Scientist: A tyrosine sits on a helix at this site, beside a hydrophobic strand and several acidic side chains. The target is a Mur ligase C-terminal domain-containing protein from Weeksellaceae, possibly just one domain of it, and the binder is a nanobody.

Target: MIGSIRTFYPDKKLLVAFQPHLFSRTKDFAEGFAESLSQADELILLDIYPARELQENFEGITSDWLLKKVTLQNKEISTLSEALGKIQSKDFDILLTVGAGNIDTLYDPIVEWLGEM

Starting nanobody: QVQLVESGGGSVQAGGSLRLSCAASGKISDFVYFGWFRQAPGKEREGVAALITGDGKTYYADSVKGRFTVSLDNAKNTVYLQMNSLKPEDTALYYCAANTVFFRRIKDWEESQYWGQGTQVTVSA

The predicted pose of the binder on its target:
């Protein structure tokens, strides 16, 4: 996904907001996630959406752990509640939001903000 | 690979109605919005309506507000544009467009990733 966006918009500054879904999936696909996310210009990495999984069963599997694998310099951790403010402070041309959890609650506020210009 | 295919265009008398369809192939769960655009001969392409996939919120150009309705059928991967009370100035080639990203600037939305081939709508007086 991120690679294809780079192909469509090679000259646009790409901000990615990514919410990993499940600790188990994050553990299993961490290297692939890190490689893909490193293609962005900036990354906001949200806390892992646990669904029904418990952190105690996945000791050490956190968004901070995943972020350390990302080679991109302009990267940071965020909670969902902080994410909108961080997005609003960034200088970007295009924003990609990714996640199967509750990151989609950001759609309405983002659209409202962008409509205000 | 995403493809958008419009249908439902045609000729109609003023005051009539048409429903355009935009069928999306592939996985559309990643799209953040669908948009309808139109271009009359000799004019710039303009946005007509948009739908945000997350919450279903819709937006309309002032010239069509109250007459046109955009909707999404997730089960059929299809976006519709219901056009009522059609006027001769609605005559144009209508395009469906979609994106997986938000653009910071509204003017950039005409650079959508995916476009249909267009369907002609002709409204006679």
């Amino acid at each position: 996904m991120i690679g294809s966006i780079r192909t469509f918009y090679p000259d646009k500054k790409l901000l990615v907001a990514f919410q990993p879904h499940l600790f188990s999936r994050t553990k299993d696909f961490a290297e692939g996630f890190a490689e893909s996310l490193s293609q962005a210009d900036e990354l906001i990495l949200l806390d892992i959406y646990p669904a029904r999984e418990l952190q105690e069963n996945f000791e050490g599997i956190t968004s901070d752990w995943l972020l350390k694998k990302v080679t991109l310099q302009n990267k940071e951790i965020s909670t969902l509640s902080e994410a909108l403010g961080k997005i609003q402070s960034k200088d970007f041309d295009i924003l990609l939001t990714v996640g199967a959890g509750n990151i989609d609650t950001l759609y309405d506020p983002i659209v409202e903000w962008l409509g205000e210009m | 690979q995403v493809q958008l295919v419009e249908s439902g265009g045609g000729s109609v008398q003023a005051g009539g109605s048409l429903r355009l369809s935009c069928a999306a192939s592939g996985k559309i769960s990643d799209f953040v919005y669908f948009g309808w655009f139109r271009q009359a001969p000799g004019k710039e392409r303009e946005g007509v309506a948009a739908l945000i996939t997350g919450d279903g919120k819709t937006y309309y150009a002032d010239s069509v507000k109250g007459r046109f309705t955009v909707s999404l059928d997730n089960a059929k991967n299809t976006v519709y544009l219901q056009m009522n009370s059609l006027k001769p100035e609605d005559t144009a080639l209508y395009y469906c467009a979609a994106n997986t990203v938000f653009f910071r600037r509204i003017k950039d939305w005409e650079e959508s990733q995916y476009w249909g081939q267009g369907t002609q709508v002709t409204v006679s007086a």

How do they meet?

Colleague: Every structure and effect on binding here is computed, not measured. Numbering runs sequentially along each chain, without an antibody scheme, and swaps are always in the binder. That tyrosine is the target's Y107. CDR2 lies against its helix, while CDR3 pairs with the target's backbone at D93 and L95 and reaches F8, Y9 and K12.

Scientist: Do I52Y and D55N reduce the binder's affinity?

Colleague: No, predicted affinity rises sharply, and this variant becomes the template, the design to beat. Both swaps are in CDR2. The binder's D55 lies close to the target's D108, and asparagine keeps that contact without the like charge. Y52 rests on the target's V111, as isoleucine does. Relief of repulsion and a broader side chain are both plausible causes, but they arrive together.

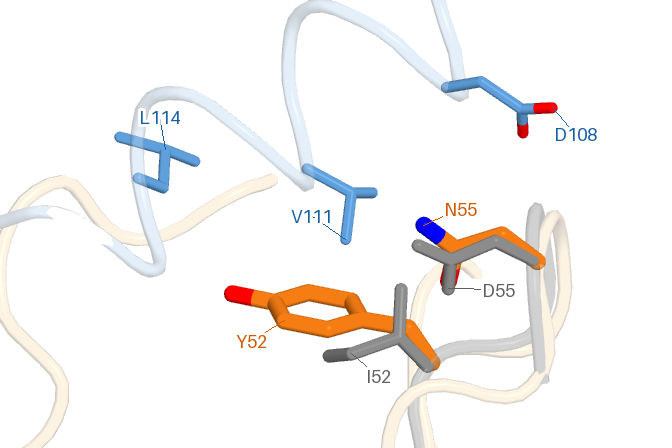
D55N and I52Y near the target's D108, V111 and L114, with the old binder laid onto the new pose, old side chains gray, new ones orange and target residues blue. Each close-up shows one of several predicted models, with close polar atoms joined by dashes; some don't hold up in repeat predictions, and the text doesn't count them.

Scientist: With G54R and T100I, is binding tightened or loosened?

Colleague: Tightened, by the look of the prediction, so the template takes these too. In CDR2, G54 only grazes the target's Y107, whereas arginine lies against it, hydrogen-bonds to it through the backbone and forms a salt bridge with the target's D104. In CDR3, T100 hardly reaches the target, while the greasier isoleucine settles on its M1 and I5. Either swap could contribute.

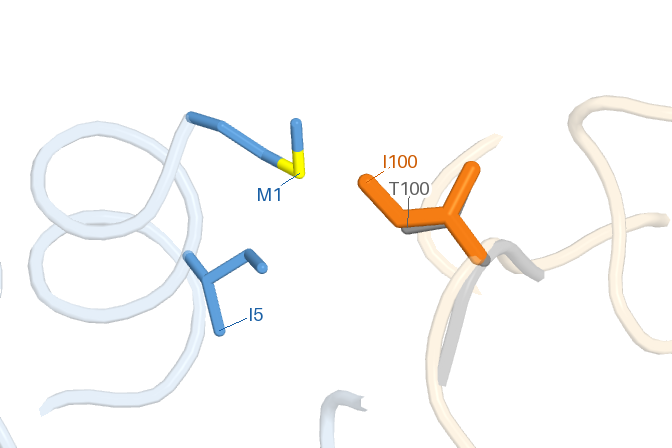
T100I beside the target's M1 and I5.

Scientist: Is it true that the Y52H and F103P variant binds more poorly than the template?

Colleague: Yes, far more poorly in the prediction. The template's Y52 now touches both Y107 and V111 on the target, and histidine keeps those contacts. In CDR3, though, F103 covers the target's Y9, K12 and I94, and proline only skims the surface. It also constrains the backbone beside the strand pairing. I suspect proline, although histidine may share the blame.

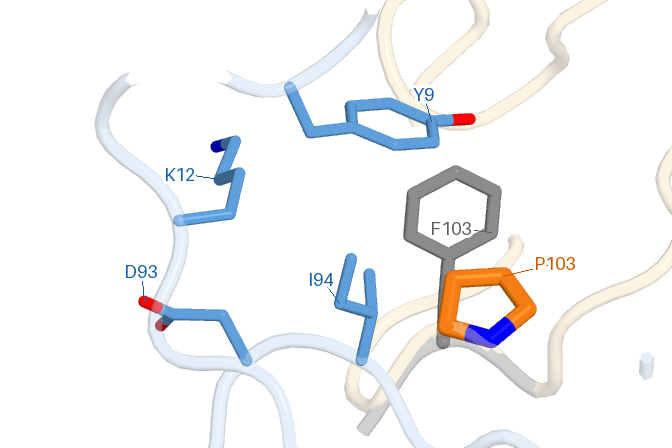
F103P with the target's Y9, K12, D93 and I94.

Scientist: Assuming F102H and E111Q were built, would that variant beat the template?

Colleague: Probably not; it is predicted to fall short. Histidine keeps F102's backbone bond to the target's L95 and its contacts with L95, Y107, I110 and L114, but puts a polar ring in a largely hydrophobic pocket. Further along CDR3, Q111 offers the target's K12 a hydrogen bond in place of a salt bridge. Both trades could cost something.

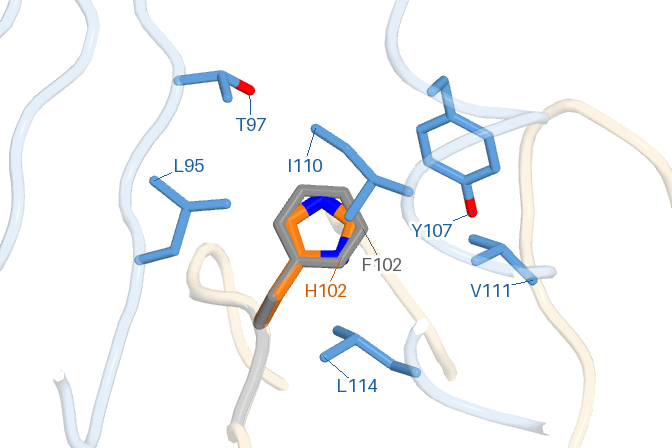
F102H among the target's L95, T97, Y107, I110, V111 and L114.

Scientist: Do Y52V and F102A reduce affinity?

Colleague: Yes, modelled affinity drops steeply. Alanine holds the backbone bond to the target's L95 but vacates the pocket. Valine still touches the target's V111 but misses Y107, and the binder's T53, R54 and N55 lose bonds or packing there too. Removing both rings seems to strip away much of the buried surface.

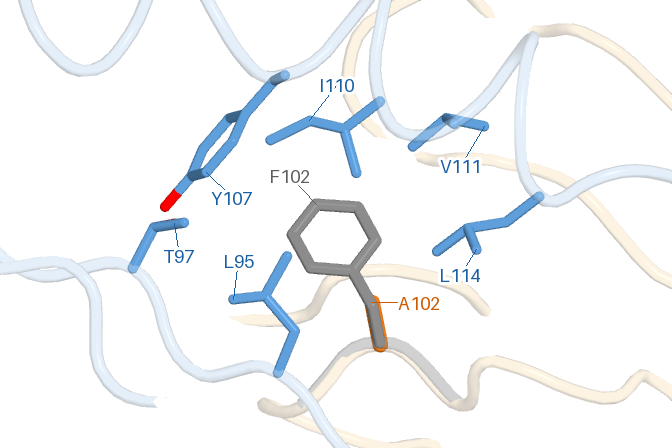
F102A with the target's L95, T97, Y107, I110, V111 and L114.

Scientist: With V32M and Q113W, is binding tighter or looser?

Colleague: Much looser, as predicted, and no reliable pose emerges. In the template, V32 of CDR1 makes a backbone hydrogen bond to the target's Y107, while Q113 of CDR3 leans on the target's F8 and bonds to Y9 through its backbone. The larger replacements might crowd the interface, but there are no dependable contacts to check.

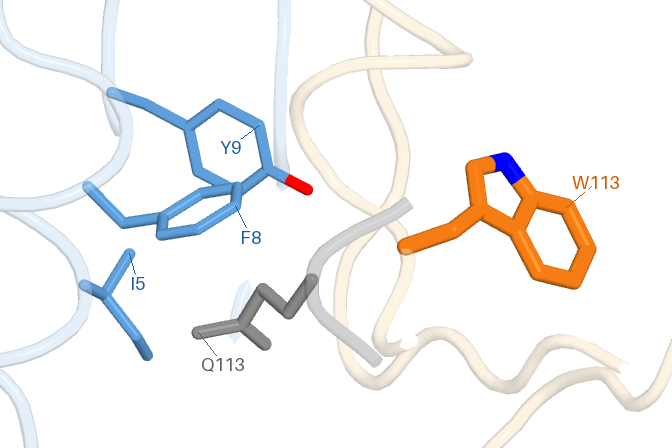
Q113W near the target's I5, F8 and Y9, with the variant laid onto the template's pose.

Scientist: Would you say the V32F and R104A variant binds more poorly?

Colleague: Yes, the prediction is much weaker. The binder's R104, in CDR3, hydrogen-bonds to the target's K90 backbone and stretches across F92, D93, W113 and M117. Alanine keeps the backbone pairing with D93 but loses K90, W113 and M117. F32 adds packing against the target's Y107, so the missing arginine is the likelier cause, though it isn't isolated.

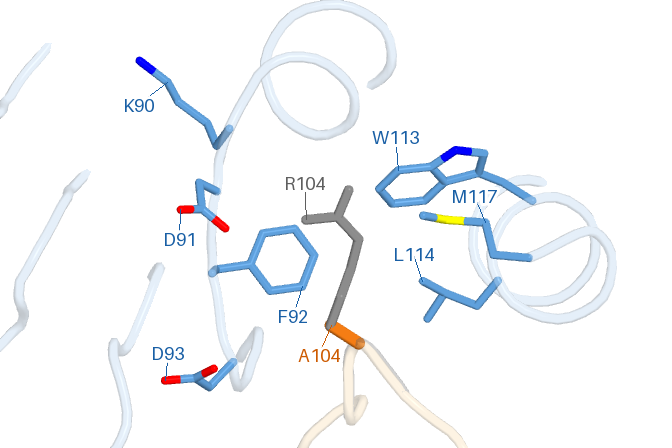
R104A with the target's K90, D91, F92, D93, W113, L114 and M117.

Scientist: If Y52I and I100T were built, would they beat the template?

Colleague: Probably not; computed binding falls far short. Both restore starting residues. T100 gives up the packing on the target's M1 and I5. I52 touches the target's V111 but not Y107, and the neighbouring CDR2 contacts with Y107 fade, as in the variant with valine there. That suggests a ring at 52 helps seat the loop.

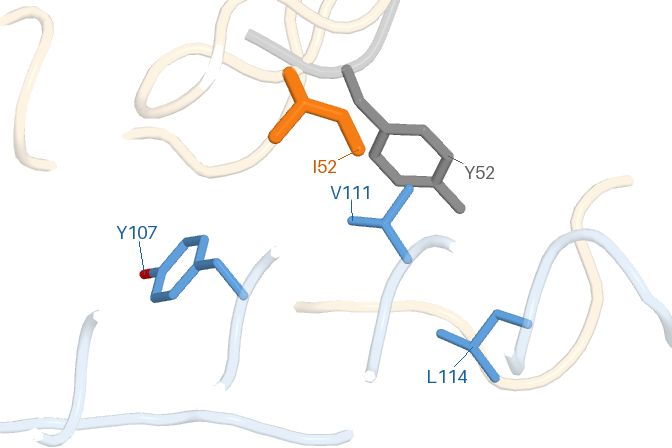
Y52I beside the target's Y107, V111 and L114.

Scientist: Do R54K and F102V lower affinity?

Colleague: Yes, expected affinity falls a long way. Lysine keeps the charge and still lies on the target's Y107, yet loses the backbone bond to it and the salt bridge to D104. Valine touches the target's L95 but is too short for Y107, I110 and L114. Keeping the charge at one position and the hydrophobicity at the other appears insufficient without the shapes.

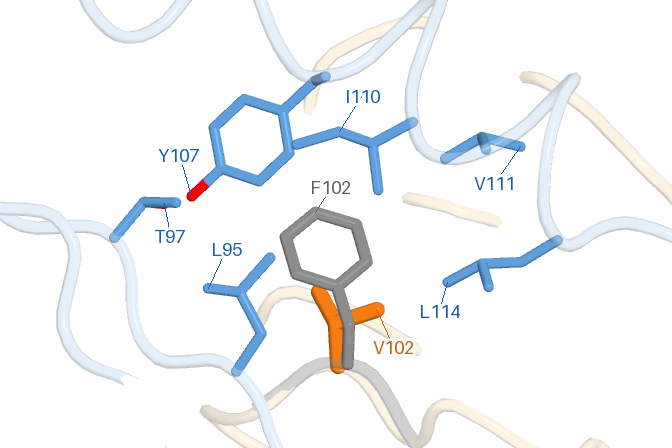
F102V with the target's L95, T97, Y107, I110, V111 and L114.

Scientist: With K57D and S112N, is binding tightened or loosened?

Colleague: Greatly loosened, going by the prediction. K57 in CDR2 lies over the target's V111 and forms a salt bridge with E112. Aspartate loses the bridge, scarcely reaches V111 and brings negative charge to an acidic helix. The binder's position 112 only brushes the target's F8 and Y9 with either residue, so I suspect the charge reversal.

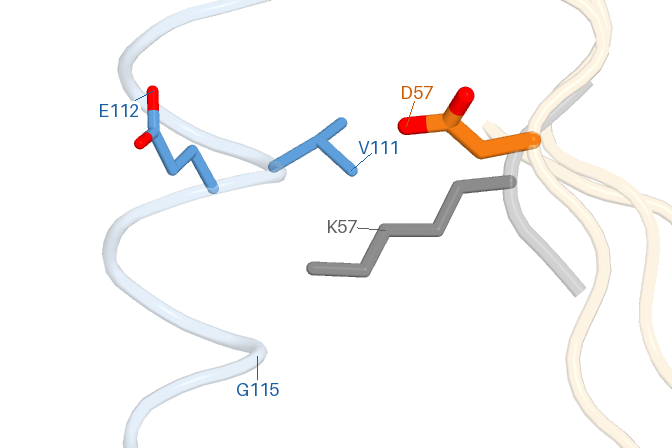
K57D near the target's V111, E112 and G115.

Scientist: Is it true that the I28V and E110D variant binds more poorly?

Colleague: No, predicted binding is comparable, and the template stays. The binder's position 28 is in CDR1 and 110 is in CDR3, and neither has lasting contact with the target before or after. Mild shortening there seems to matter little.

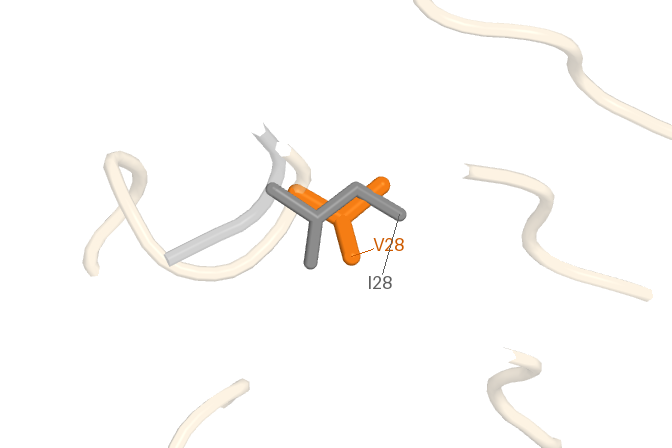
I28V, with no target residue close enough to be drawn.

Scientist: Assuming V32Y and Y59F were built, would they beat the template?

Colleague: Probably not; the prediction is weaker. Y32 adds hydrogen bonds to the target's T97 and packs against Y107, while F59 in CDR2 closes in on the target's G115. However, the binder's I100 loses the target's M1, V101 loses L95, and the binder's D108 approaches the like-charged target D93. The added bulk may displace CDR3, but the contacts don't settle it.

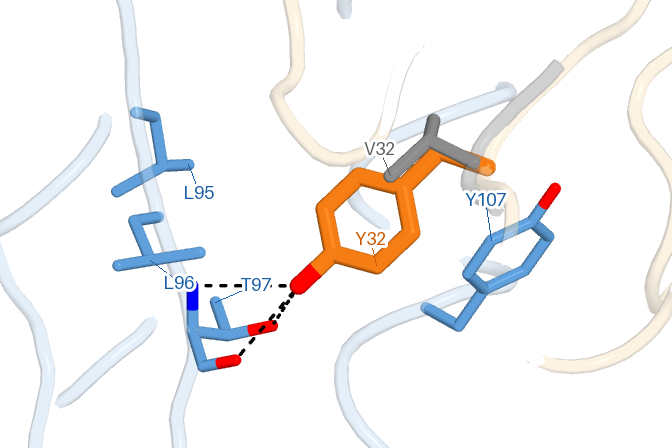
V32Y with the target's L95, L96, T97 and Y107.

Scientist: Do R104E and S112Y reduce affinity?

Colleague: Yes, predicted affinity decreases sharply. Of arginine's contacts, glutamate keeps only the target's M117, losing even the backbone pairing with D93. The target's D91 and D93 probably repel it. The binder's Y112 still only grazes the target, and the backbone bonds from CDR1 and CDR2 to the target's Y107 disappear, suggesting a wider shift.

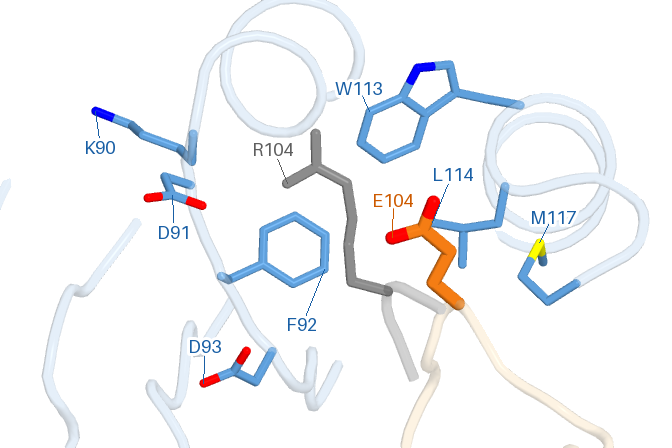
R104E with the target's K90, D91, F92, D93, W113, L114 and M117.

Scientist: With Y52R and K57H, is binding tighter or looser?

Colleague: Far looser, as modelled. R52 touches the target's V111 but loses Y107. H57 makes no lasting contact, so lysine's packing and its salt bridge to the target's E112 are gone. Positive charge at 52 apparently can't make up for the two losses.

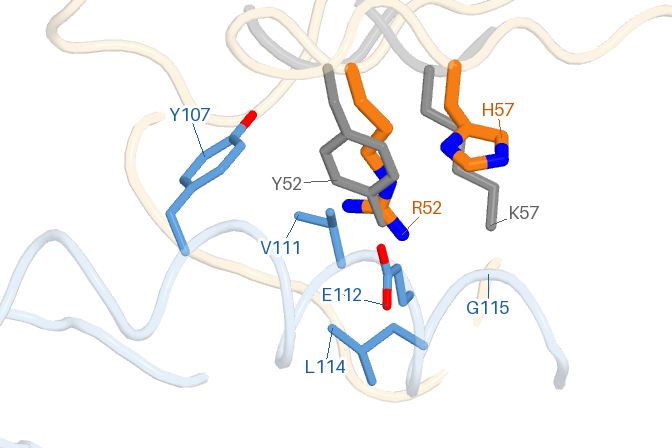
Y52R and K57H near the target's Y107, V111, E112, L114 and G115.

Scientist: Does the Y59G and R104E variant bind more poorly than the template?

Colleague: Yes, far more poorly by prediction, with no trustworthy placement on the target. Y59 only just meets the target's G115, though glycine could loosen CDR2. Glutamate again removes arginine's long reach beside acidic target residues. That fits the other variants at 104, but new contacts can't be read here.

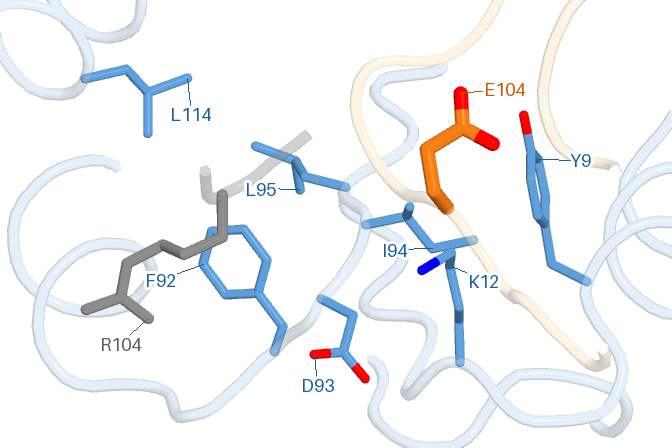
R104E near the target's Y9, K12, F92, D93, I94, L95 and L114, with the variant laid onto the template's pose.

Scientist: Which design comes out best overall?

Colleague: The template carrying I52Y, G54R, D55N and T100I. It is predicted to bind far better than the start, with a confidently modelled interface.

Its sequence: QVQLVESGGGSVQAGGSLRLSCAASGKISDFVYFGWFRQAPGKEREGVAALYTRNGKTYYADSVKGRFTVSLDNAKNTVYLQMNSLKPEDTALYYCAANIVFFRRIKDWEESQYWGQGTQVTVSA

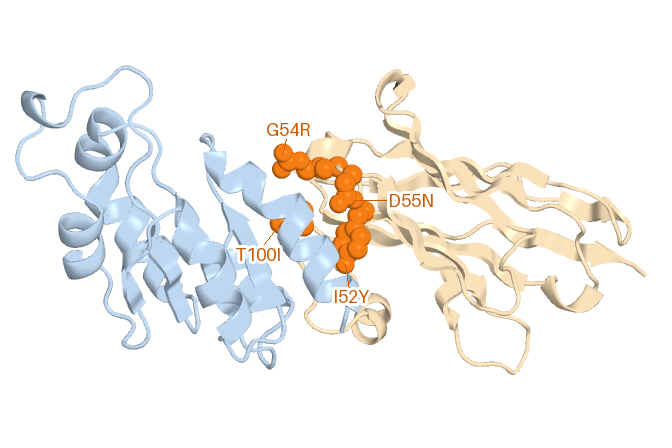
The whole final complex, with the target pale blue, the binder pale orange and side chains that differ from the start as orange spheres.

Scientist: What does this target want from a binder?

Colleague: The swaps come in pairs, so individual preferences are inferences. In CDR3, the predictions favor a hydrophobic run on the target's strand and its surroundings: I100 against M1 and I5, V101 against I94 to L96, F102 in the pocket lined by L95, Y107, I110 and L114, and F103 against Y9 and I94. The binder's R104 then spans the target's K90 backbone and W113, with the binder's E111 facing K12.

In CDR2, they favor tyrosine at 52 on the target's Y107 and V111, and charges that suit the acidic helix: R54 for D104, neutral N55 beside D108 and K57 for E112. They disfavor acids at the binder's 55, 57 and 104, small or polar residues at 102, proline at 103 and, less certainly, extra bulk at 32 and 113.